# Tuning a minibinder against a Burkholderiales DUF7079 protein

Target, a DUF7079 domain-containing protein (possibly just one domain of it): MLSEADVAARLPAWCALSELFVDTEFDDAARDRMADALRATGLPVATLDRILRDEVAPVFHANVFAGNWTGWTDDEVRRLVTAHLARQDGAVARLARPLRPLLHRVRMAGFEDDWNAVKARLAVPG

Starting binder, 94 residues: MTKEEFVEFLKRRYPDFKEEPEYLEPINAVAYMVKRPKGGLTLFVLTLDDDDNAIRVFIVLFGDPRNQGGDPIKVFEADEITEENLNELLDQYD

Co-folded model of the target and the binder:
């Protein structure tokens, strides 16, 4: 389980990344806003990739089925992501480790282009 | 249960099932996706022996608030892979 400090450090990244999964158009303005928010976290792009893969997409990709178009509050994001992370300590999660690339691809279906566009913005010094 | 027997089970349980297998060659596994009647998707991942018998079946729910596409909700070992056990689990989510 992450410490309070670890949660505080990651929460801005979790909130920003969750916006990839909101059921609205992800235009250039949205991409710029996300890039600015993620840059402000100070986290390397490789770290943000891992956070998206392991901590955010598992929680929020399901919105493609539910249609949340307003997004999530900070408290909702914190609750949902920390609950997900707690489940990763189980025996089932350990057995499923070799499946992570497949699961990530399924979860990111339809969102890869948007994420790549955000990462391209992060690669350019601000 | 063989891969073919599992596919026939899916065809019986899910009338709209389309057999579009996705192979995971490094771990000798195959995945199938079905649409649930009440919405969402279920992913079945079978790890296979050399004779295409299922060693394990991983079940992952997508579009269900109870799992939200996390790690599998269930892993069946070879001796647990039966139509009765599969139906008992799937009836909870379908």
């Amino acid at each position: 389980m992450l410490s309070e400090a670890d949660v505080a450090a990651r929460l801005p990244a979790w909130c920003a990344l969750s916006e990839l999964f909101v059921d609205t158009e992800f235009d250039d303005a949205a991409r710029d806003r996300m890039a600015d928010a993620l840059r402000a976290t100070g986290l390397p792009v490789a770290t943000l990739d891992r956070i998206l893969r392991d901590e955010v997409a598992p929680v929020f990709h399901a919105n493609v089925f539910a249609g949340n178009w307003t997004g999530w509050t900070d408290d909702e994001v914190r609750r949902l992501v920390t609950a997900h992370l707690a489940r990763q300590d189980g025996a089932v999660a350990r057995l499923a480790r070799p499946l992570r690339p497949l699961l990530h691809r399924v979860r990111m279906a339809g969102f890869e282009d948007d994420w790549n566009a955000v990462k391209a913005r992060l690669a350019v010094p601000g | 249960m063989t891969k073919e027997e599992f596919v026939e089970f899916l065809k019986r349980r899910y009338p709209d099932f389309k057999e579009e297998p996705e192979y995971l060659e490094p771990i000798n596994a195959v995945a199938y996706m079905v649409k649930r009647p009440k919405g969402g998707l279920t992913l079945f991942v079978l790890t296979l022996d050399d004779d295409d018998n299922a060693i394990r079946v991983f079940i992952v729910l997508f579009g269900d608030p109870r799992n939200q596409g996390g790690d599998p909700i269930k892993v069946f070992e070879a001796d647990e892979i039966t139509e009765e056990n599969l139906n008992e689990l799937l009836d909870q989510y379908d």

The site was mostly helical. It included a hydrophobic stretch of the target, from Val92 to Val106, and a neighbouring patch around His61 and Phe65. The binder laid its strands against these surfaces, while its loops reached the target's Arg105 and Arg107.

All structures here were modelled, and every verdict on binding is a prediction drawn from them, not a measurement. Each candidate was made from the best design so far, the incumbent, and compared with it. Changes always refer to binder residues.

## The strands and their surroundings

The first candidate changed Gly40 to Thr in strand 2, where the glycine just grazed the target's Phe65. Predicted affinity was far lower, and the starting design stayed. The variant could not be placed reliably on the target. Threonine's branched side chain may have crowded Phe65 or strained a backbone shape that suited glycine.

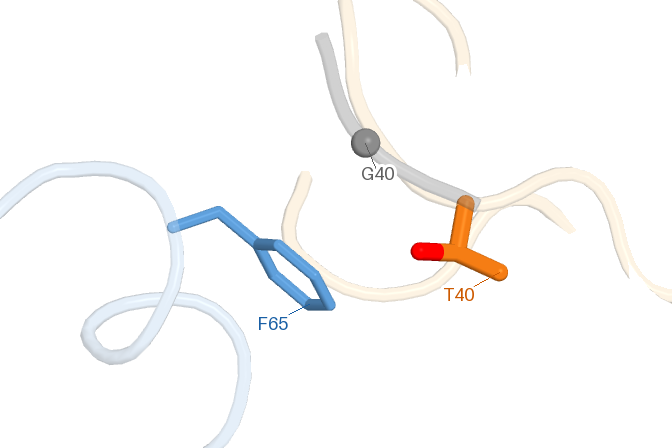
Gly40 to Thr near target Phe65, overlaid on the earlier pose, with the old side chain gray, the new one orange and target residues blue. Here and below, any dashes link polar atoms that lie close in one sampled model; a bond that most other predictions lack is treated as absent in the text.

Next came Met33 to Val together with Gly63 to Met. Met33, in strand 1, rested on the target's Val106, and Gly63, in a loop, brushed target Ala62 and Phe65. The pair was expected to hurt badly and was dropped. No trustworthy complex emerged. Valine may have been too short to reach, or methionine too large for the glycine's space.

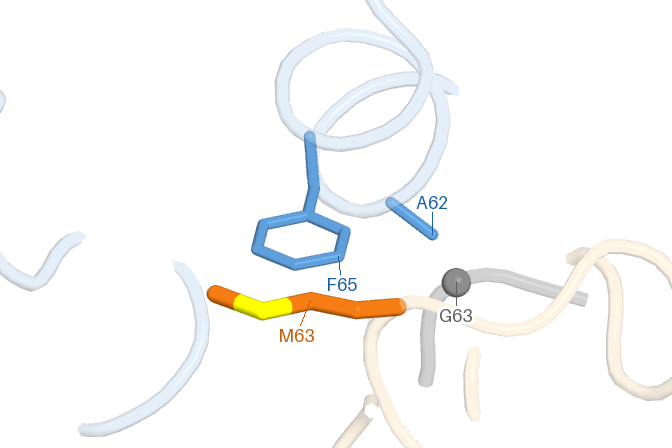
Gly63 to Met beside target Ala62 and Phe65.

Another candidate combined Pro37 to Ala, in a loop, with Thr47 to Val, in strand 2. Neither original residue had a lasting contact with the target. Predicted affinity was higher, and this became the incumbent. The new residues made no steady contact either, so the interface did not explain the gain. Valine favors strands and might have steadied the fold, but the two changes were never separated.

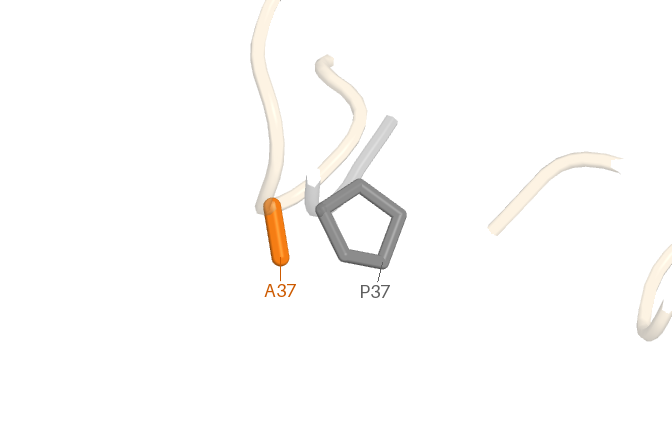
Pro37 to Ala, with no target residue close enough to show.

Arg12 to Lys in helix 1 was paired with Leu86 to Ile in helix 2, both at positions away from the interface. Predicted affinity was about the same, so the incumbent stood. The replacements also stayed clear of the target, and each preserved the general chemistry of the old side chain.

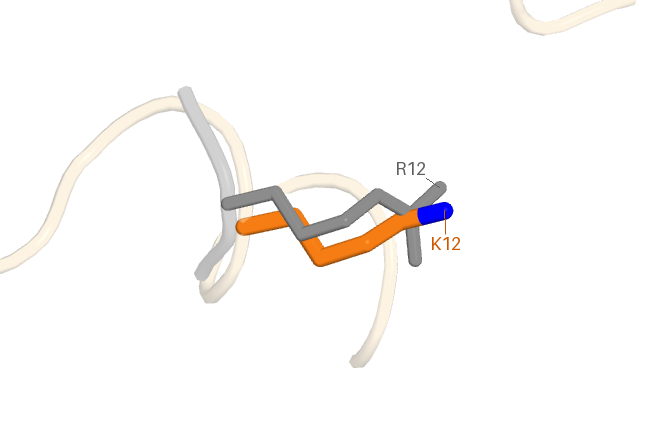
Arg12 to Lys, with no target residue within range.

## The loop after strand 3, and helix 1

Gly69 to Leu altered a loop residue whose backbone hydrogen-bonded to the backbone of the target's Pro58 and to target Arg107. The change was expected to help, and it was carried forward.

Leu69 lay against the target's Arg87 and made a backbone hydrogen bond to it. The surrounding loop also switched partners. Binder Asp71 left target Gln88, packed and hydrogen-bonded against target His61, and formed a salt bridge with target Arg107. Meanwhile, binder Gly70 lost its backbone bond to that arginine, and binder Pro72 came off target Val92. The gain probably reflected both the added packing and the new placement of Asp71.

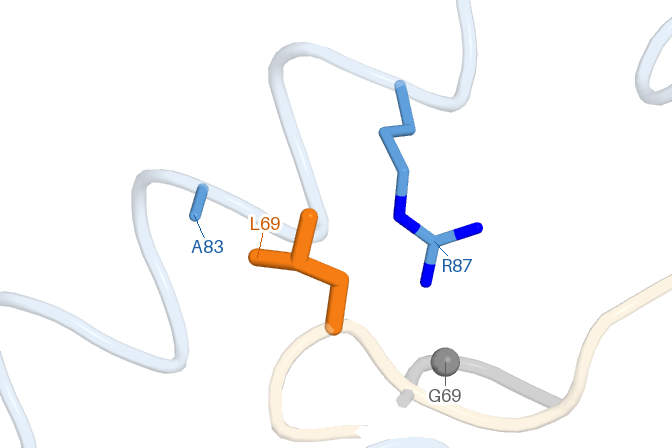
Gly69 to Leu near target Ala83 and Arg87, with the old binder overlaid on the new pose.

The following candidate took Leu69 back to Gly, removing the side chain that lay on target Arg87, and changed the distant Arg12 to Lys. Predicted affinity was lower, so Leu69 stayed. Gly69 again bonded to the backbone of target Pro58, the earlier contacts of binder residues 70 to 72 returned, and Asp71 lost target His61 and Arg107. This reversal suggested that position 69 governed how the whole loop sat.

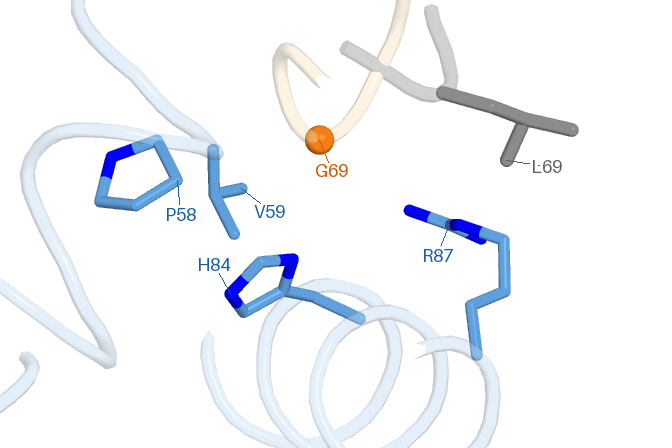
Leu69 to Gly among target Pro58, Val59, His84 and Arg87, with the old binder overlaid on the new pose.

Lys3 to Ala, in helix 1, came with Gln68 to Pro, in the loop. Lys3 had no steady partner, and Gln68 only skimmed the target's Leu80. The pair was expected to make little difference and was not kept. Neither new residue held a target contact, suggesting that the light touch on Leu80 had been worth little.

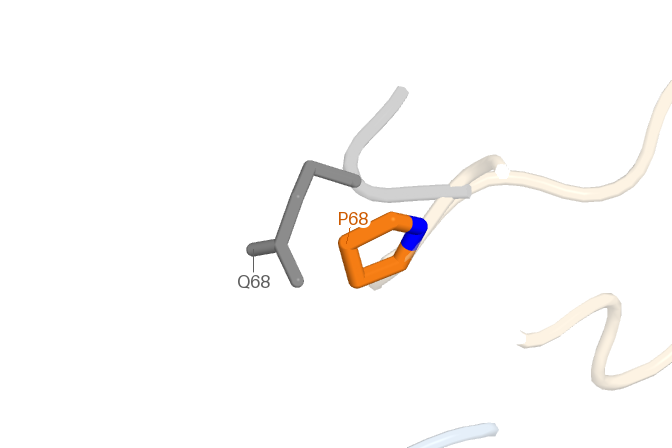
Gln68 to Pro, with the old binder overlaid on the new pose and no target residue near enough to draw.

Lys3 to Ala was then combined with Arg12 to Lys, putting both changes in helix 1, off the interface. Predicted affinity was essentially unchanged, and the incumbent remained. Both positions still lacked target contacts, which probably explained their tolerance.

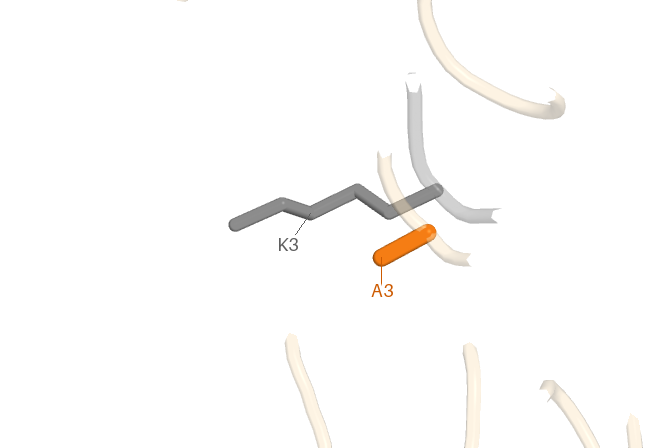
Lys3 to Ala, with no target residue nearby.

## The Arg105 and Arg87 edges

One candidate changed two loops at once, with Glu22 to Asp and Gly70 to Trp. Glu22 formed a salt bridge with the target's Arg105, while Gly70 made only glancing contact with target Pro58. Together they were expected to help, and both entered the incumbent.

Trp70 packed against target Arg87, a plausible match because a broad aromatic ring can lie along an arginine side chain. The shorter Asp22 only brushed target Leu102 and Arg105, but binder Glu20 took over the salt bridge. The backbone of binder Pro21 also bonded to Arg105, and binder Leu24 gained target Leu99. Either change, or both, could have produced the improvement.

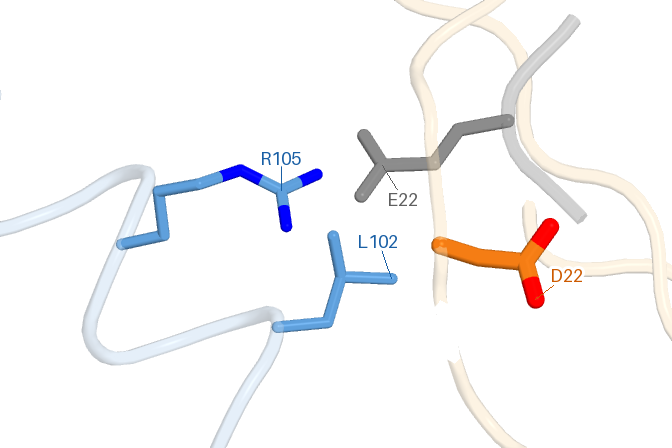
Glu22 to Asp beside target Leu102 and Arg105, with the old binder overlaid on the new pose.

Glu20 to Tyr was tried alongside Arg56 to Val. Glu20 now held the salt bridge to target Arg105, and Arg56, in strand 3, lightly touched target Leu95. Predicted affinity was lower, and the pair was discarded. Tyr20 packed on target Leu102 and Val106 but could not supply the charge pair, while Val56 had no steady contact. The new packing may not have repaid the lost salt bridge, though the change at 56 could also have been responsible.

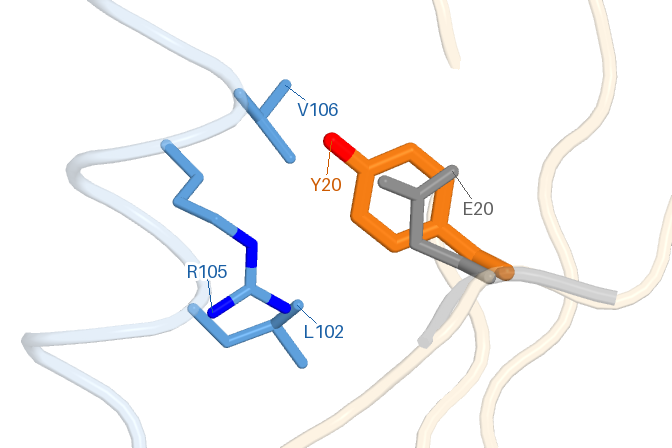
Glu20 to Tyr near target Leu102, Arg105 and Val106.

## Strands 3 and 4 and the loop between them

Phe58 to Thr was combined with Asp71 to Gln. Phe58, in strand 3, covered the target's Leu95, Ala96 and Leu99, while Asp71 engaged target His61 and Arg107. These changes were expected to hurt severely, so the incumbent stayed. The modelling gave no dependable pose. The candidate had given up both a large hydrophobic ring and a negative charge, and either loss might have been enough.

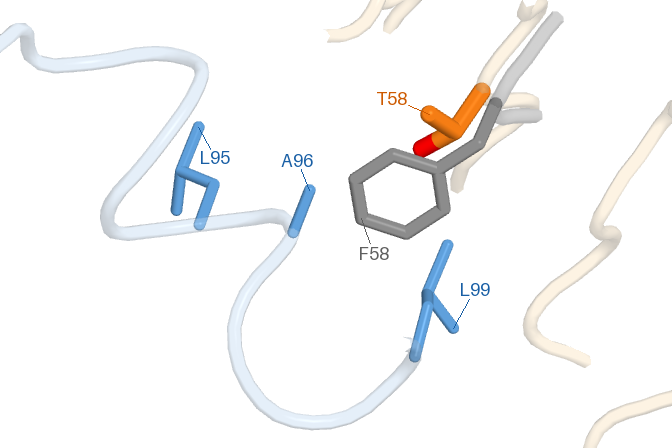
Phe58 to Thr facing target Leu95, Ala96 and Leu99, overlaid on the earlier pose.

Leu69 to Tyr was tested alone. In the current incumbent, the leucine packed on the target's Val59. Predicted affinity was much lower, and leucine was retained. With no reliable complex to inspect, one possible reason was that tyrosine's longer, rigid, polar-tipped side chain did not fit where leucine had.

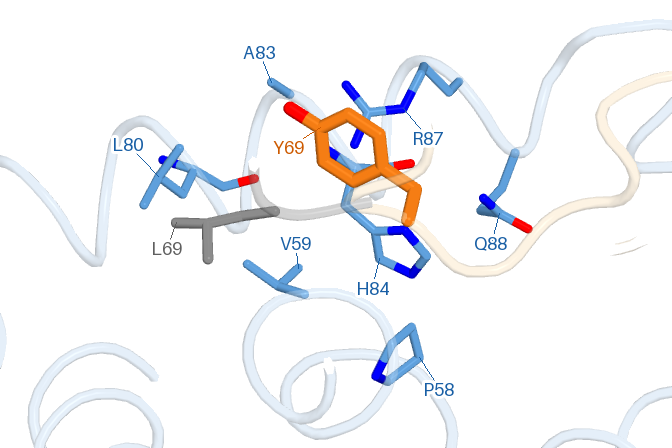
Leu69 to Tyr among target residues including Val59, His84 and Arg87, overlaid on the earlier pose.

Leu69 to Glu came next, with Asp71 to Asn. These replaced the loop's contact with target Val59 and its link to target His61 and Arg107. The combination was expected to hurt greatly and was set aside. Its position on the target was uncertain. Putting a charge against a valine and neutralizing a salt-bridge partner were both plausible causes.

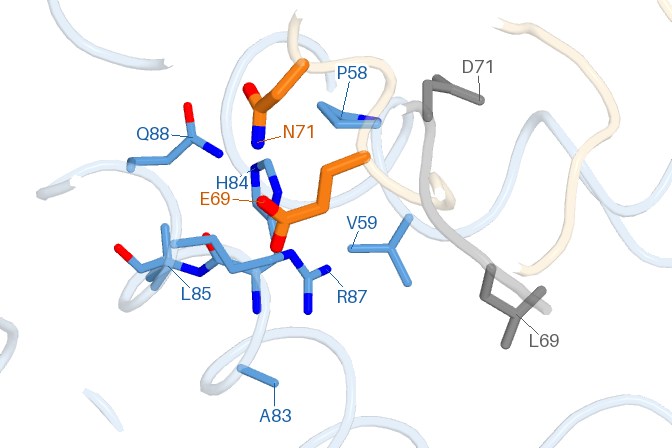
Leu69 to Glu and Asp71 to Asn, overlaid on the earlier pose, with target residues including Pro58, Val59 and Arg87.

Phe58 to Lys changed only the ring lying across target Leu95, Ala96 and Leu99. Predicted affinity fell steeply, and Phe58 stayed. No convincing pose was found. Lysine offers a thin, flexible chain with a charged tip, probably a poor cover for this nonpolar patch. The result showed that a change at 58 alone could undo the modelled complex.

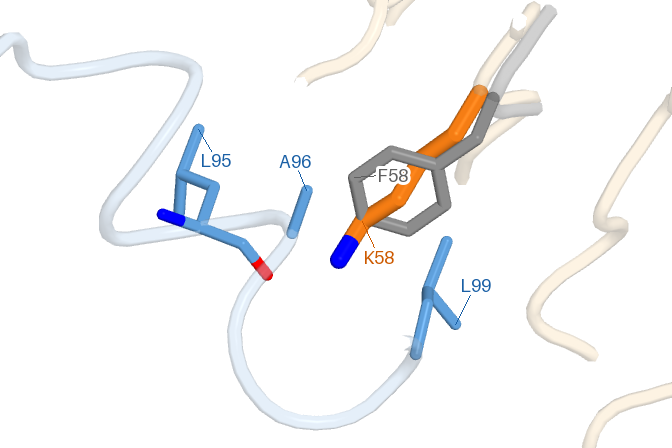
Phe58 to Lys facing target Leu95, Ala96 and Leu99, overlaid on the earlier pose.

Asp71 to Glu added one methylene to the residue that bonded to target His61 and paired with target Arg107. This was expected to hurt, and it was not adopted. Glu71 kept those interactions and even packed against Arg107. Elsewhere, however, binder Phe62 lost its packing on that arginine, and binder Leu24 lost target Leu99. The extra length seemed to preserve the local bonds at the expense of the wider fit.

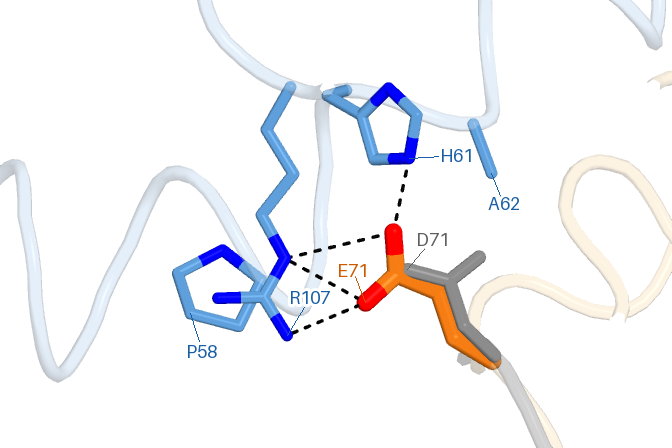
Asp71 to Glu near target Pro58, His61, Ala62 and Arg107.

Asp71 to Glu was also paired with Arg56 to Ile, changing both the partner of target His61 and Arg107 and the residue grazing target Leu95. Predicted affinity was far lower, leaving the incumbent in place. This time there was no reliable pose. Since Glu71 alone had cost less, Ile56 probably added to the damage.

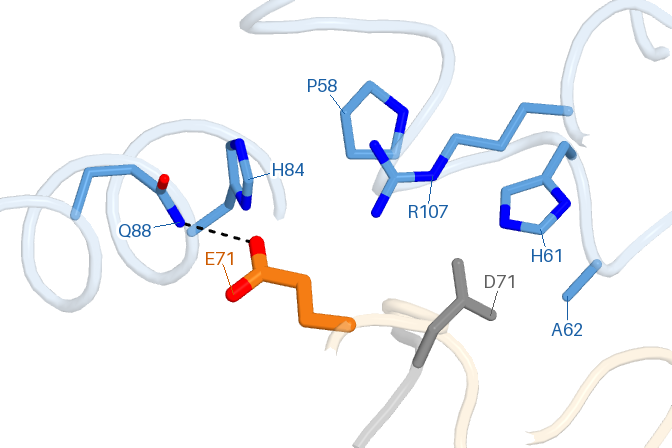
Asp71 to Glu with target residues including His61, Gln88 and Arg107.

Arg56 to Ala, by itself, trimmed the side chain that just reached target Leu95. The change was expected to hurt, so arginine stayed. Ala56 had no steady target contact, but losing so faint a touch hardly explained the result. Arg56 may have supported the binder's own structure or charge balance.

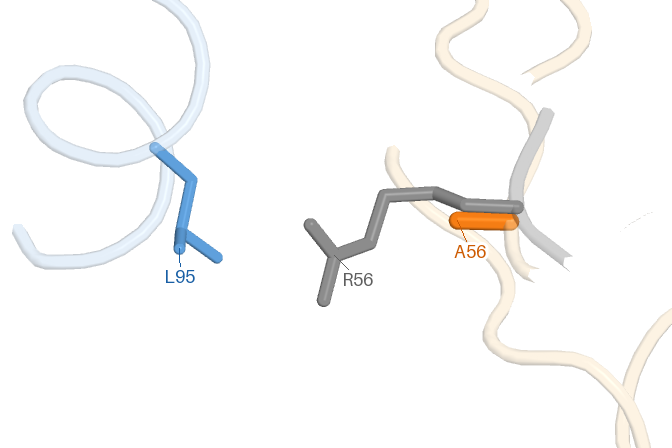
Arg56 to Ala beside target Leu95.

Asp71 to Asn was combined with Val75 to Ala. Asp71 held target His61 and Arg107, and Val75, in strand 4, packed on target Val92. Predicted affinity was much lower, and neither change was kept. The complex could not be modelled with confidence. Asparagine lacks the charge for a salt bridge and alanine offers less packing surface, but their effects could not be separated.

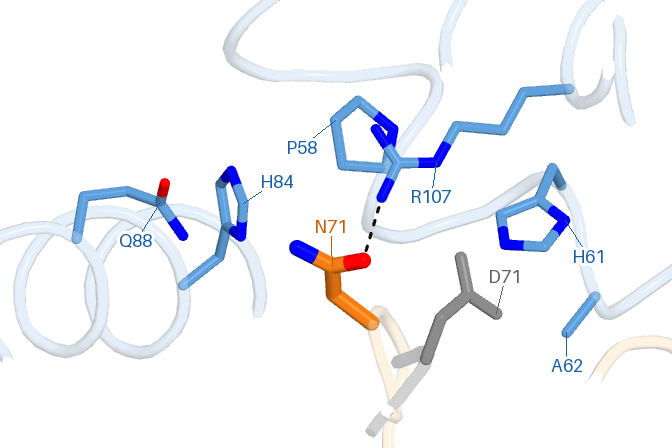
Asp71 to Asn with target residues including His61, Gln88 and Arg107.

## The whole interface

The best design overall carried Glu22 to Asp, Pro37 to Ala, Thr47 to Val, Gly69 to Leu and Gly70 to Trp. Its predicted affinity was far higher than the starting design's, and its interface was modelled with confidence.

Final binder: MTKEEFVEFLKRRYPDFKEEPDYLEPINAVAYMVKRAKGGLTLFVLVLDDDDNAIRVFIVLFGDPRNQLWDPIKVFEADEITEENLNELLDQYD

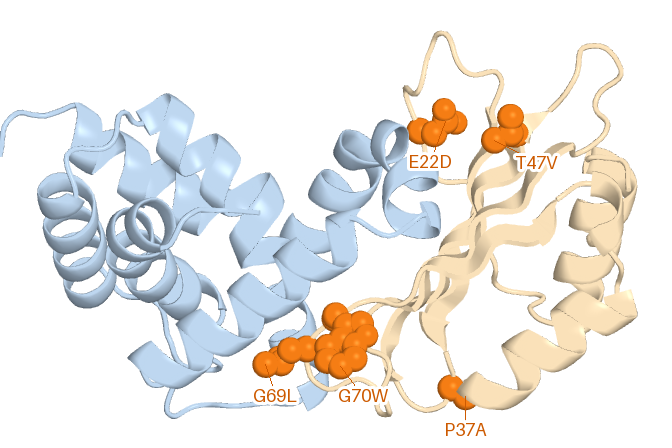
The final complex, with the target pale blue, the binder pale orange and the side chains that differ from the start as orange spheres.

The predictions favored hydrophobic cover for the target's Val92 to Val106 stretch. Binder Phe58 on target Leu95, Ala96 and Leu99 had the clearest support. Binder Leu24, Ile27, Met33, Leu43, Val45, Val60, Phe62, Ile73 and Val75 completed that surface, though none was tested alone.

Around it, the predictions favored leucine at binder position 69 against target Val59, and a short acid, Asp71, at target His61 and Arg107. The best model also placed binder Trp70 on target Arg87 and an acid, Glu20, at target Arg105, although each was only tested alongside another change.

The predictions argued against small or charged replacements for binder Phe58, tyrosine at 69, lengthening or probably neutralizing Asp71, and replacing Arg56. They also favored keeping glycine at 40, and more tentatively at 63, where the binder passed close to the target's Phe65.